Researcher: The target is a PilZ domain-containing protein: MPPSHQPERRSQPRPAVQKNAFILVGDNTGIPCIVRNIHSGGAELNVAAETELPVRFLLHVPSDGLAYRIVVCWRKSERVGVEFKSSEPWQE

The starting nanobody, numbered sequentially along its chain, is: QVQLVESGGGLVQAEGSLRLSCLVSGDTSSAYSMGWYRQAPGKQREFVARIYDDSYLRYADSVRGRFTISKDNSKKTLYLQMGSLQPEDTAVYYCRLGVRRAYWGQGTQVTVSS

Structure prediction before any mutation:
Amino acid sequence: MPPSHQPERRSQPRPAVQKNAFILVGDNTGIPCIVRNIHSGGAELNVAAETELPVRFLLHVPSDGLAYRIVVCWRKSERVGVEFKSSEPWQE
Amino acid sequence: QVQLVESGGGLVQAEGSLRLSCLVSGDTSSAYSMGWYRQAPGKQREFVARIYDDSYLRYADSVRGRFTISKDNSKKTLYLQMGSLQPEDTAVYYCRLGVRRAYWGQGTQVTVSS
Repeated sequence: MPPSHQPERRSQPRPAVQKNAFILVGDNTGIPCIVRNIHSGGAELNVAAETELPVRFLLHVPSDGLAYRIVVCWRKSERVGVEFKSSEPWQE
Repeated sequence: QVQLVESGGGLVQAEGSLRLSCLVSGDTSSAYSMGWYRQAPGKQREFVARIYDDSYLRYADSVRGRFTISKDNSKKTLYLQMGSLQPEDTAVYYCRLGVRRAYWGQGTQVTVSS
């Protein structure tokens, strides 16, 4: 009997993958958000629905040690789809 | 205009403890992040700990488990509780506010004797 498919790791992601992040505006201001569904080319962000966002911004993800240059692809209320144009180490 | 004033430094023996304070005054609408850095003689300033908007903390590997960053918004004060101090922790400790345009305090000396 062959196994039906891959081990259950793919079918049962235990924790919801989410990361704290900050949308950088101006010199000292960061808008908090949650990064969901991150992949090599982009991510989905959860941001307060009333927050106005520029089309392009820098996104700091402390757990990655990176800042991403972002282009907004779509927005539906608090959900924002973004594309990563580049990334750079973010020194703390 | 923002001012940061560190205090609590001093001379302490190895394995001792100190608590540093950073009093923040002025227009501090940037609650994005605050942190501690340190600079030992002859070395570049290095990251120690940072707190983001109440909920996320980061520590340098060299201090993880020994140092605790916290803040008290009602007192506009950032803290660094330093435990299990070693001579390698000897440095001037600086409080920092902001990300791109940072505000820095003048620093407080911590000296750990063996």

Modeller: All structures here are computed, and every effect on binding is a prediction drawn from them, not a measurement.

Researcher: The first mutant has threonine in place of the binder's Asp53, in CDR2. The starting design has no reliable placement on the target, so the aspartate has no known contacts. Is predicted binding better, or not?

Modeller: Better, yes, and this becomes the parent. Thr53 rests against the target's Phe22. A small, uncharged side chain probably suits that aromatic surface better than a carboxylate, which prefers water.

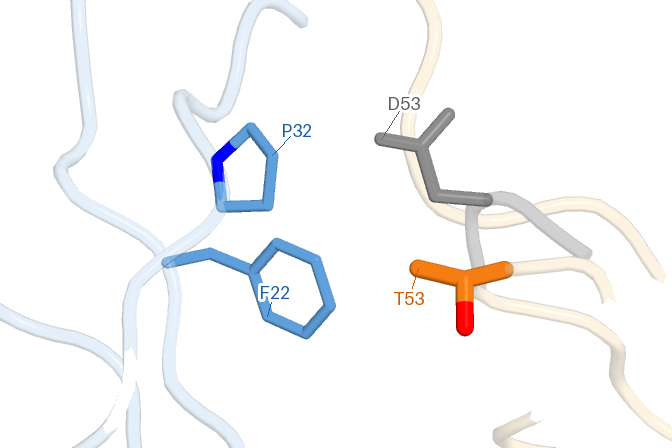
Threonine in place of Asp53 near the target's Phe22 and Pro32, with the old side chain gray, the new one orange and target residues blue. Throughout, dashed lines are the polar contacts of just the one model drawn; only those that persist from model to model count as bonds in the text.

Researcher: The binder's Tyr52, also in CDR2, lies against the target's Phe22, Pro62 and Glu92 and hydrogen-bonds to that glutamate. Would arginine in its place disrupt binding?

Modeller: Yes, predicted binding is weaker, so tyrosine stays. Arg52 touches the target's His60 and forms a salt bridge with Glu92, as does the binder's Arg96, but CDR1 loses contacts with the target's Thr29. The new charge pairs apparently cannot repay that loss and the missing ring contacts with Phe22 and Pro62.

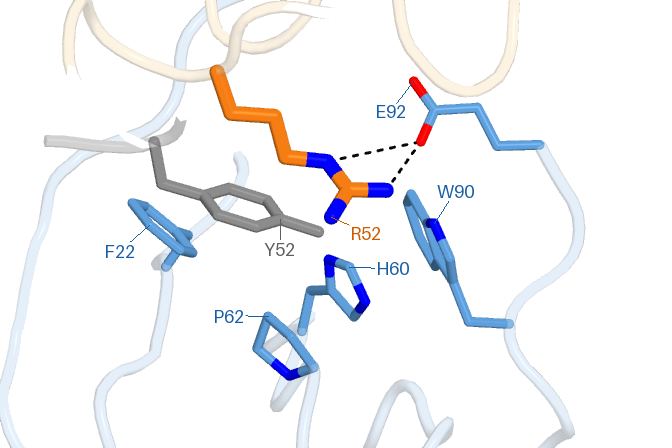
Arginine in place of Tyr52, with the target's Phe22, His60, Pro62, Trp90 and Glu92.

Researcher: In CDR1, Tyr32 sits against the target's Phe22, Leu24, Asn28, Thr29 and Gly30 and hydrogen-bonds to His60. Does leucine in its place cost us anything?

Modeller: Yes, a great deal of predicted binding is lost, and the mutant has no dependable position on the target. Leucine is hydrophobic, but it lacks the broad ring and the hydroxyl, which likely both help fill this site.

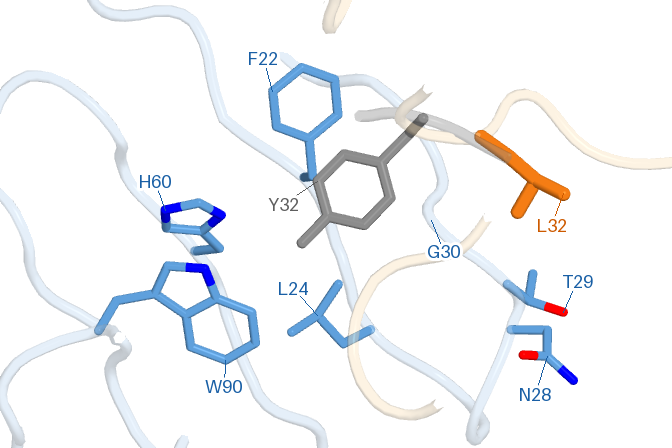
Leucine in place of Tyr32, with the target's Phe22, Leu24, Asn28, Thr29, Gly30 and His60.

Researcher: Tyr56 in CDR2 contacts the target's Asn20, Phe22 and Pro62. Can you tell me whether tryptophan in its place damages the interface?

Modeller: Yes, binding is expected to suffer badly, and no clear complex emerges. Aromatic character alone seems insufficient; the larger double ring may not fit against these residues.

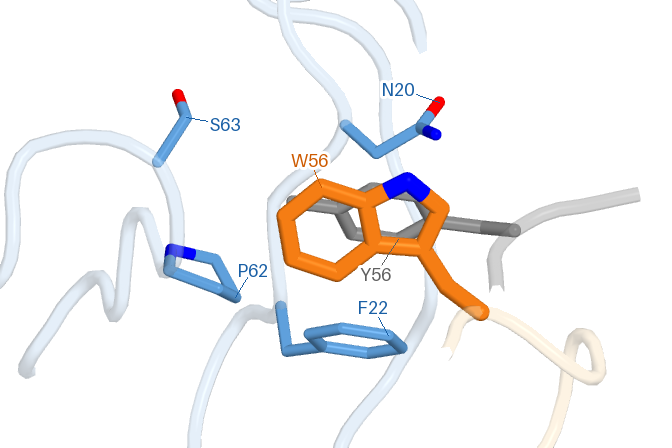
Tryptophan in place of Tyr56, with the target's Asn20, Phe22, Pro62 and Ser63.

Researcher: I'd welcome your opinion on tryptophan in place of Tyr52, which spans the target's Phe22, Pro62 and Glu92. Does affinity go up or down?

Modeller: Down, sharply, in the prediction, with the docking left uncertain. Tryptophan can donate a hydrogen bond, but from a different point on a wider ring, so it may be unable to pack and reach Glu92 at once.

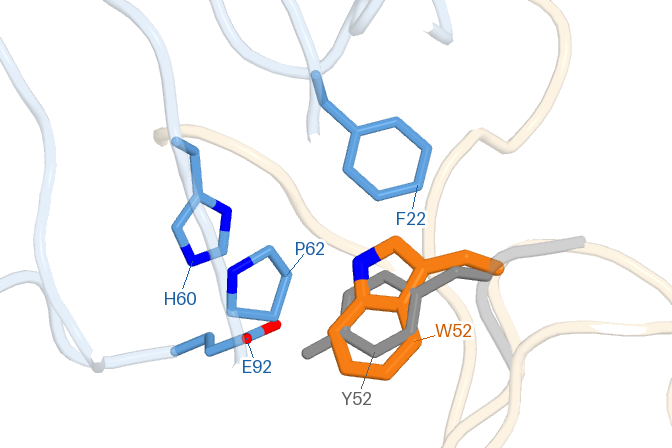
Tryptophan in place of Tyr52, laid onto the parent's pose, with the target's Phe22, His60, Pro62 and Glu92.

Researcher: Tyr52 reaches the target's Glu92 with its hydroxyl. Is binding better with serine in its place, or not?

Modeller: Not. It's predicted to be far worse, without a trustworthy binding arrangement. Serine's hydroxyl is probably too near the backbone to reach the glutamate, and nothing replaces the ring.

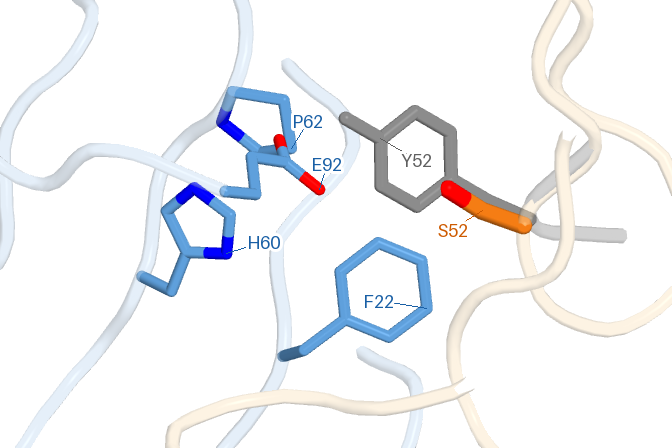
Serine in place of Tyr52, laid onto the parent's pose, with the target's Phe22, His60, Pro62 and Glu92.

Researcher: Tyr52 also makes nonpolar contact with the target's Phe22 and Pro62. Would valine in its place disrupt binding?

Modeller: Yes, modelled binding is severely disrupted, and the nanobody finds no settled orientation. Valine is likely too short to cover that surface, and it offers Glu92 no partner.

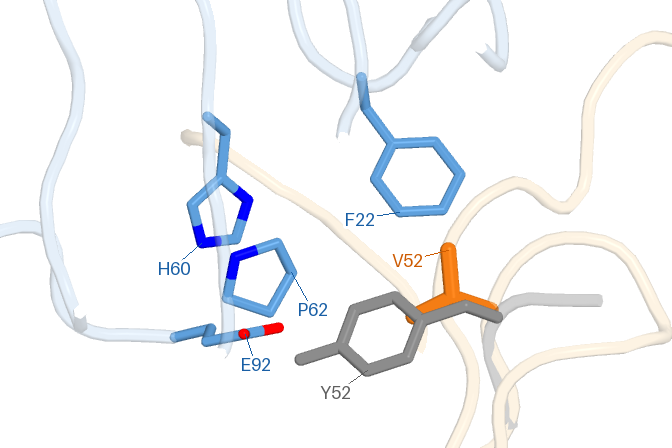
Valine in place of Tyr52, laid onto the parent's pose, with the target's Phe22, His60, Pro62 and Glu92.

Researcher: Does the longer leucine in place of Tyr52, against those same target residues, cost us anything?

Modeller: Yes, the computed loss is again large, with no reliable complex. Only tyrosine and arginine yield a defined interface here, which suggests the position needs reach and a well-placed donor for Glu92.

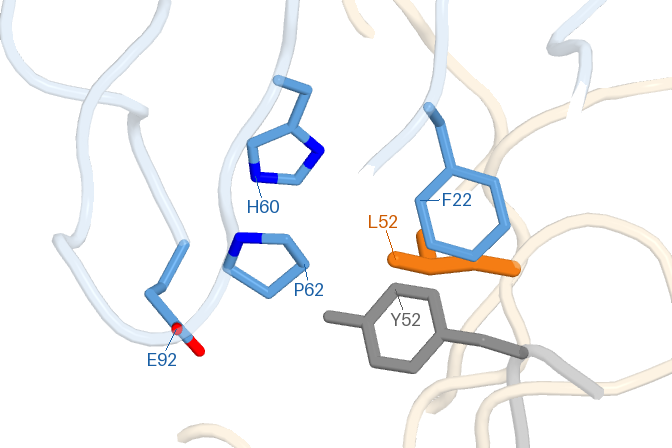
Leucine in place of Tyr52, with the target's Phe22, His60, Pro62 and Glu92.

Researcher: In CDR3, Arg101 lies against the target's Asp27 and forms a salt bridge with it, while its backbone hydrogen-bonds to Asn28. Does tyrosine in its place damage the interface?

Modeller: No, predicted binding holds at about the same level, and the parent keeps arginine. Tyr101 loses the salt bridge but retains the contact with Asp27 and the backbone bond. The charge therefore seems dispensable.

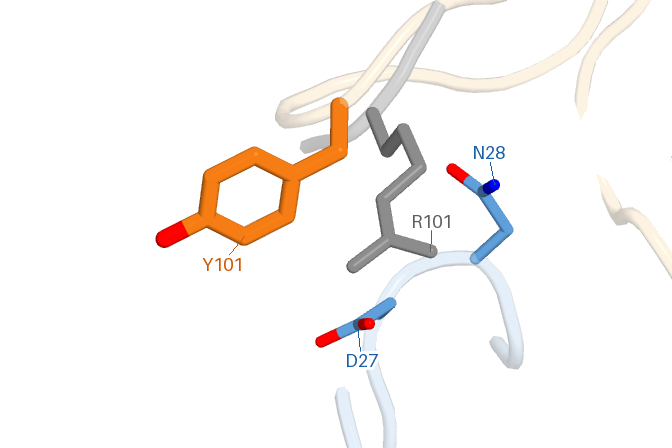
Tyrosine in place of Arg101, with the target's Asp27 and Asn28.

Researcher: Ser33 in CDR1 hydrogen-bonds to the target's Glu92. Does aspartate in its place push affinity up or down?

Modeller: Down, by the prediction, and the binder's placement becomes doubtful. Swapping a hydrogen-bond donor for a negative charge probably repels the glutamate.

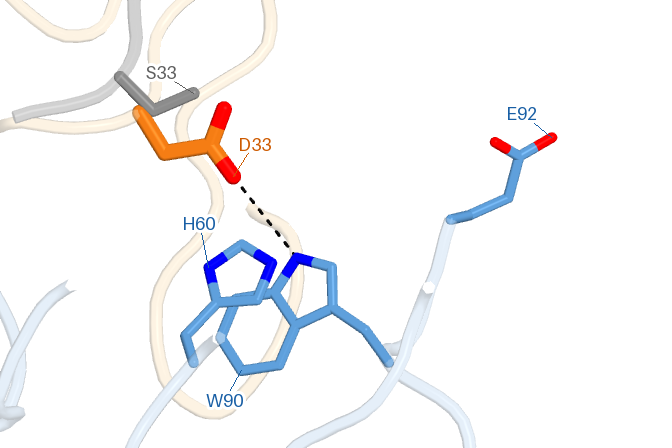
Aspartate in place of Ser33, with the target's His60, Trp90 and Glu92.

Researcher: Arg50 in CDR2 presses against the target's Glu92 and makes a salt bridge with it. Is binding better with tyrosine in its place, or not?

Modeller: Not. Expected binding is much worse, and no convincing complex forms. Unlike the charge at position 101, this one appears important, although a rigid ring may also fit poorly here.

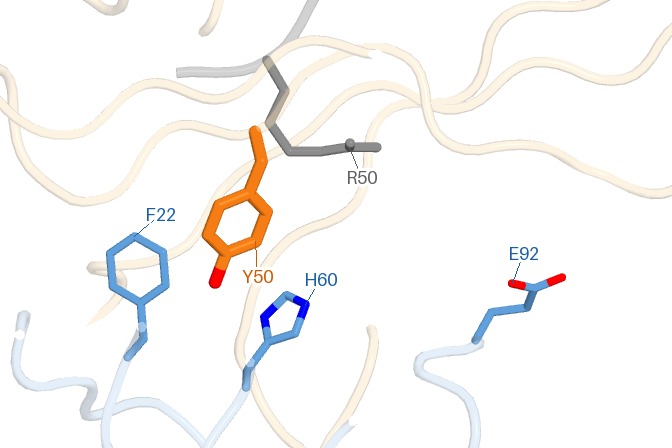
Tyrosine in place of Arg50, with the target's Phe22, His60 and Glu92.

Researcher: Would methionine in place of Tyr32, which covers the target's Phe22, Leu24 and Asn28 to Gly30 and bonds to His60, disrupt binding?

Modeller: Yes, heavily, according to the model, which cannot place the mutant with confidence. A flexible chain presumably replaces neither the flat ring nor its hydrogen bond.

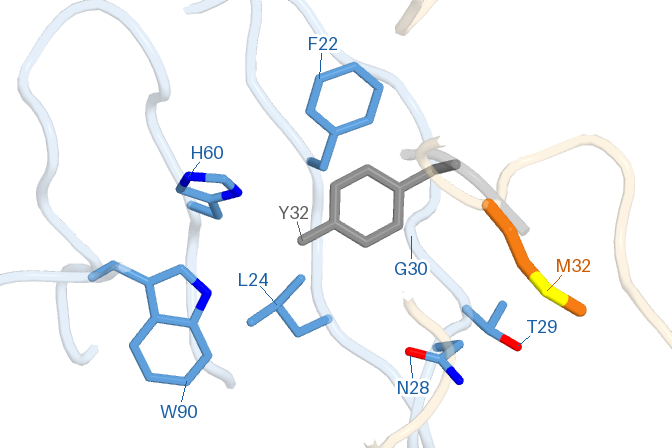
Methionine in place of Tyr32, laid onto the parent's pose, with the target's Phe22, Leu24, Asn28, Thr29, Gly30 and His60.

Researcher: Arg96 in CDR3 rests against the target's Glu92. Does lysine in its place cost us anything?

Modeller: No, it gains predicted binding and becomes the parent. Lys96 only grazes Glu92, but the binder's Tyr32 now lies against the target's His60, and the backbone of the binder's Arg100 hydrogen-bonds to Asn28. The slimmer side chain may let the loops settle closer while keeping a positive charge near the glutamate.

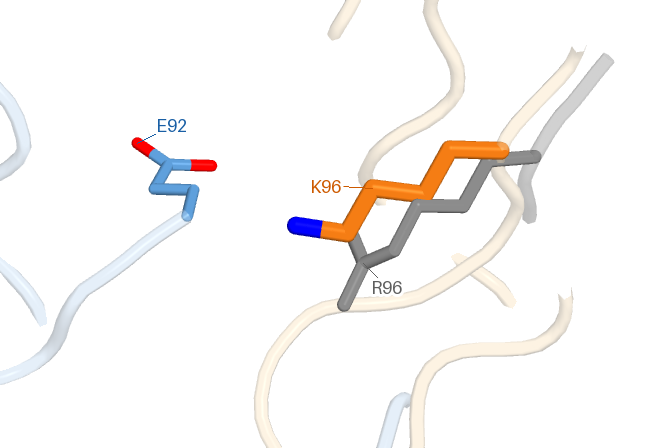
Lysine in place of Arg96, with the target's Glu92.

Researcher: Ala31 in CDR1 just brushes the target's Asn28. Can you tell me whether isoleucine in its place damages the interface?

Modeller: No, binding is expected to benefit, and this is the new parent. Ile31 makes fuller contact with Asn28. The binder's Asp54 now hydrogen-bonds to the target's Asn20 and meets Phe22 and Pro32, while the binder's Tyr56 leaves Phe22. The branched side chain plausibly fills a gap and adjusts how the nanobody sits.

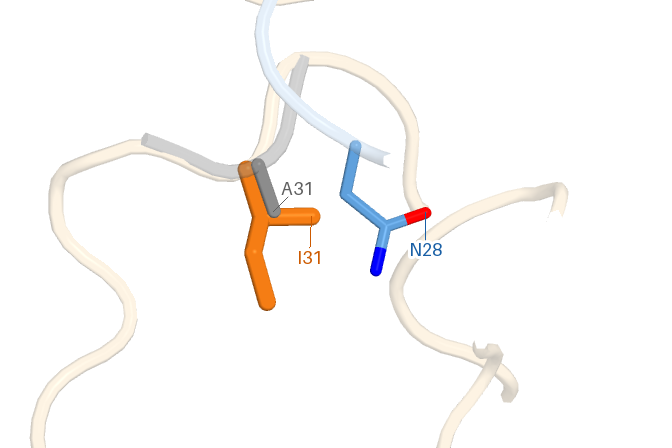
Isoleucine in place of Ala31, with the target's Asn28.

Researcher: What is your opinion of methionine in place of that Ile31, which lies against the target's Asn28? Affinity up or down?

Modeller: Down, and by a wide predicted margin, so isoleucine stays. Met31 keeps no lasting contact with the target. The binder's Ser30 and Tyr32 lose their backbone bonds to the target's Thr29 and Asn28, despite new contacts from the binder's Ser29, Thr53 and Tyr56. A compact side chain may hold CDR1 in position better than a long, flexible one.

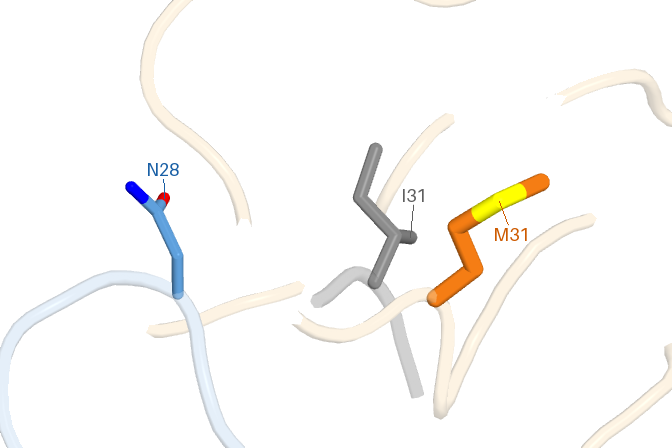
Methionine in place of Ile31, with the target's Asn28.

Researcher: Tyr32 now touches the target's Phe22, Leu24, Asn28 to Gly30 and His60, hydrogen-bonding to His60 and, backbone to backbone, to Asn28. Is binding better with serine in its place, or not?

Modeller: Not. It's far worse in the prediction, and the binding position is unresolved. Serine likely leaves the site mostly empty, with its hydroxyl short of His60.

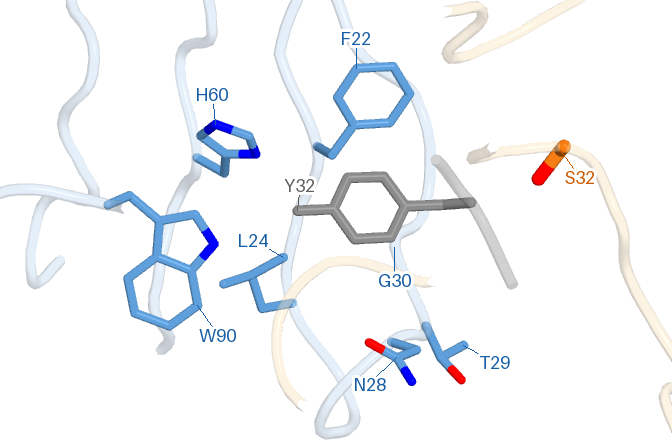
Serine in place of Tyr32, laid onto the parent's pose, with the target's Phe22, Leu24, Asn28, Thr29, Gly30 and His60.

Researcher: Which design comes out best overall?

Modeller: The one carrying Thr53, Lys96 and Ile31. Its modelled interface is well defined, and it is predicted to bind far better than the starting design: QVQLVESGGGLVQAEGSLRLSCLVSGDTSSIYSMGWYRQAPGKQREFVARIYTDSYLRYADSVRGRFTISKDNSKKTLYLQMGSLQPEDTAVYYCKLGVRRAYWGQGTQVTVSS

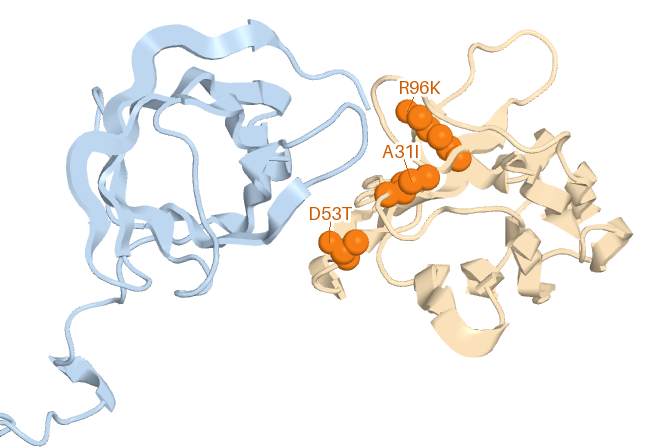
The whole final complex, with the target pale blue, the binder pale orange and the side chains that differ from the start as orange spheres.

Researcher: What does this target want from a binder?

Modeller: The predictions favor tyrosines at binder positions 32 and 52, each laying a ring against the target's Phe22 region and making a hydrogen bond, to His60 and Glu92 respectively. Tyr56, against the target's Asn20 and Pro62, is preferred to tryptophan. The target's Glu92 calls for donors and positive charge, supplied by the binder's Ser33, Arg50 and Tyr52, with Tyr37 and Lys96 bonding to its backbone. Along the target's Asn28 and Thr29, the models favor backbone hydrogen bonds from CDR1 and CDR3, with a branched isoleucine at binder position 31. Position 53 does better with neutral threonine than aspartate, while 101 accepts arginine or tyrosine.

They argue against replacing the interface tyrosines with smaller, aliphatic or bulkier residues, putting negative charge beside Glu92, giving up Arg50 for a ring, or using methionine at 31.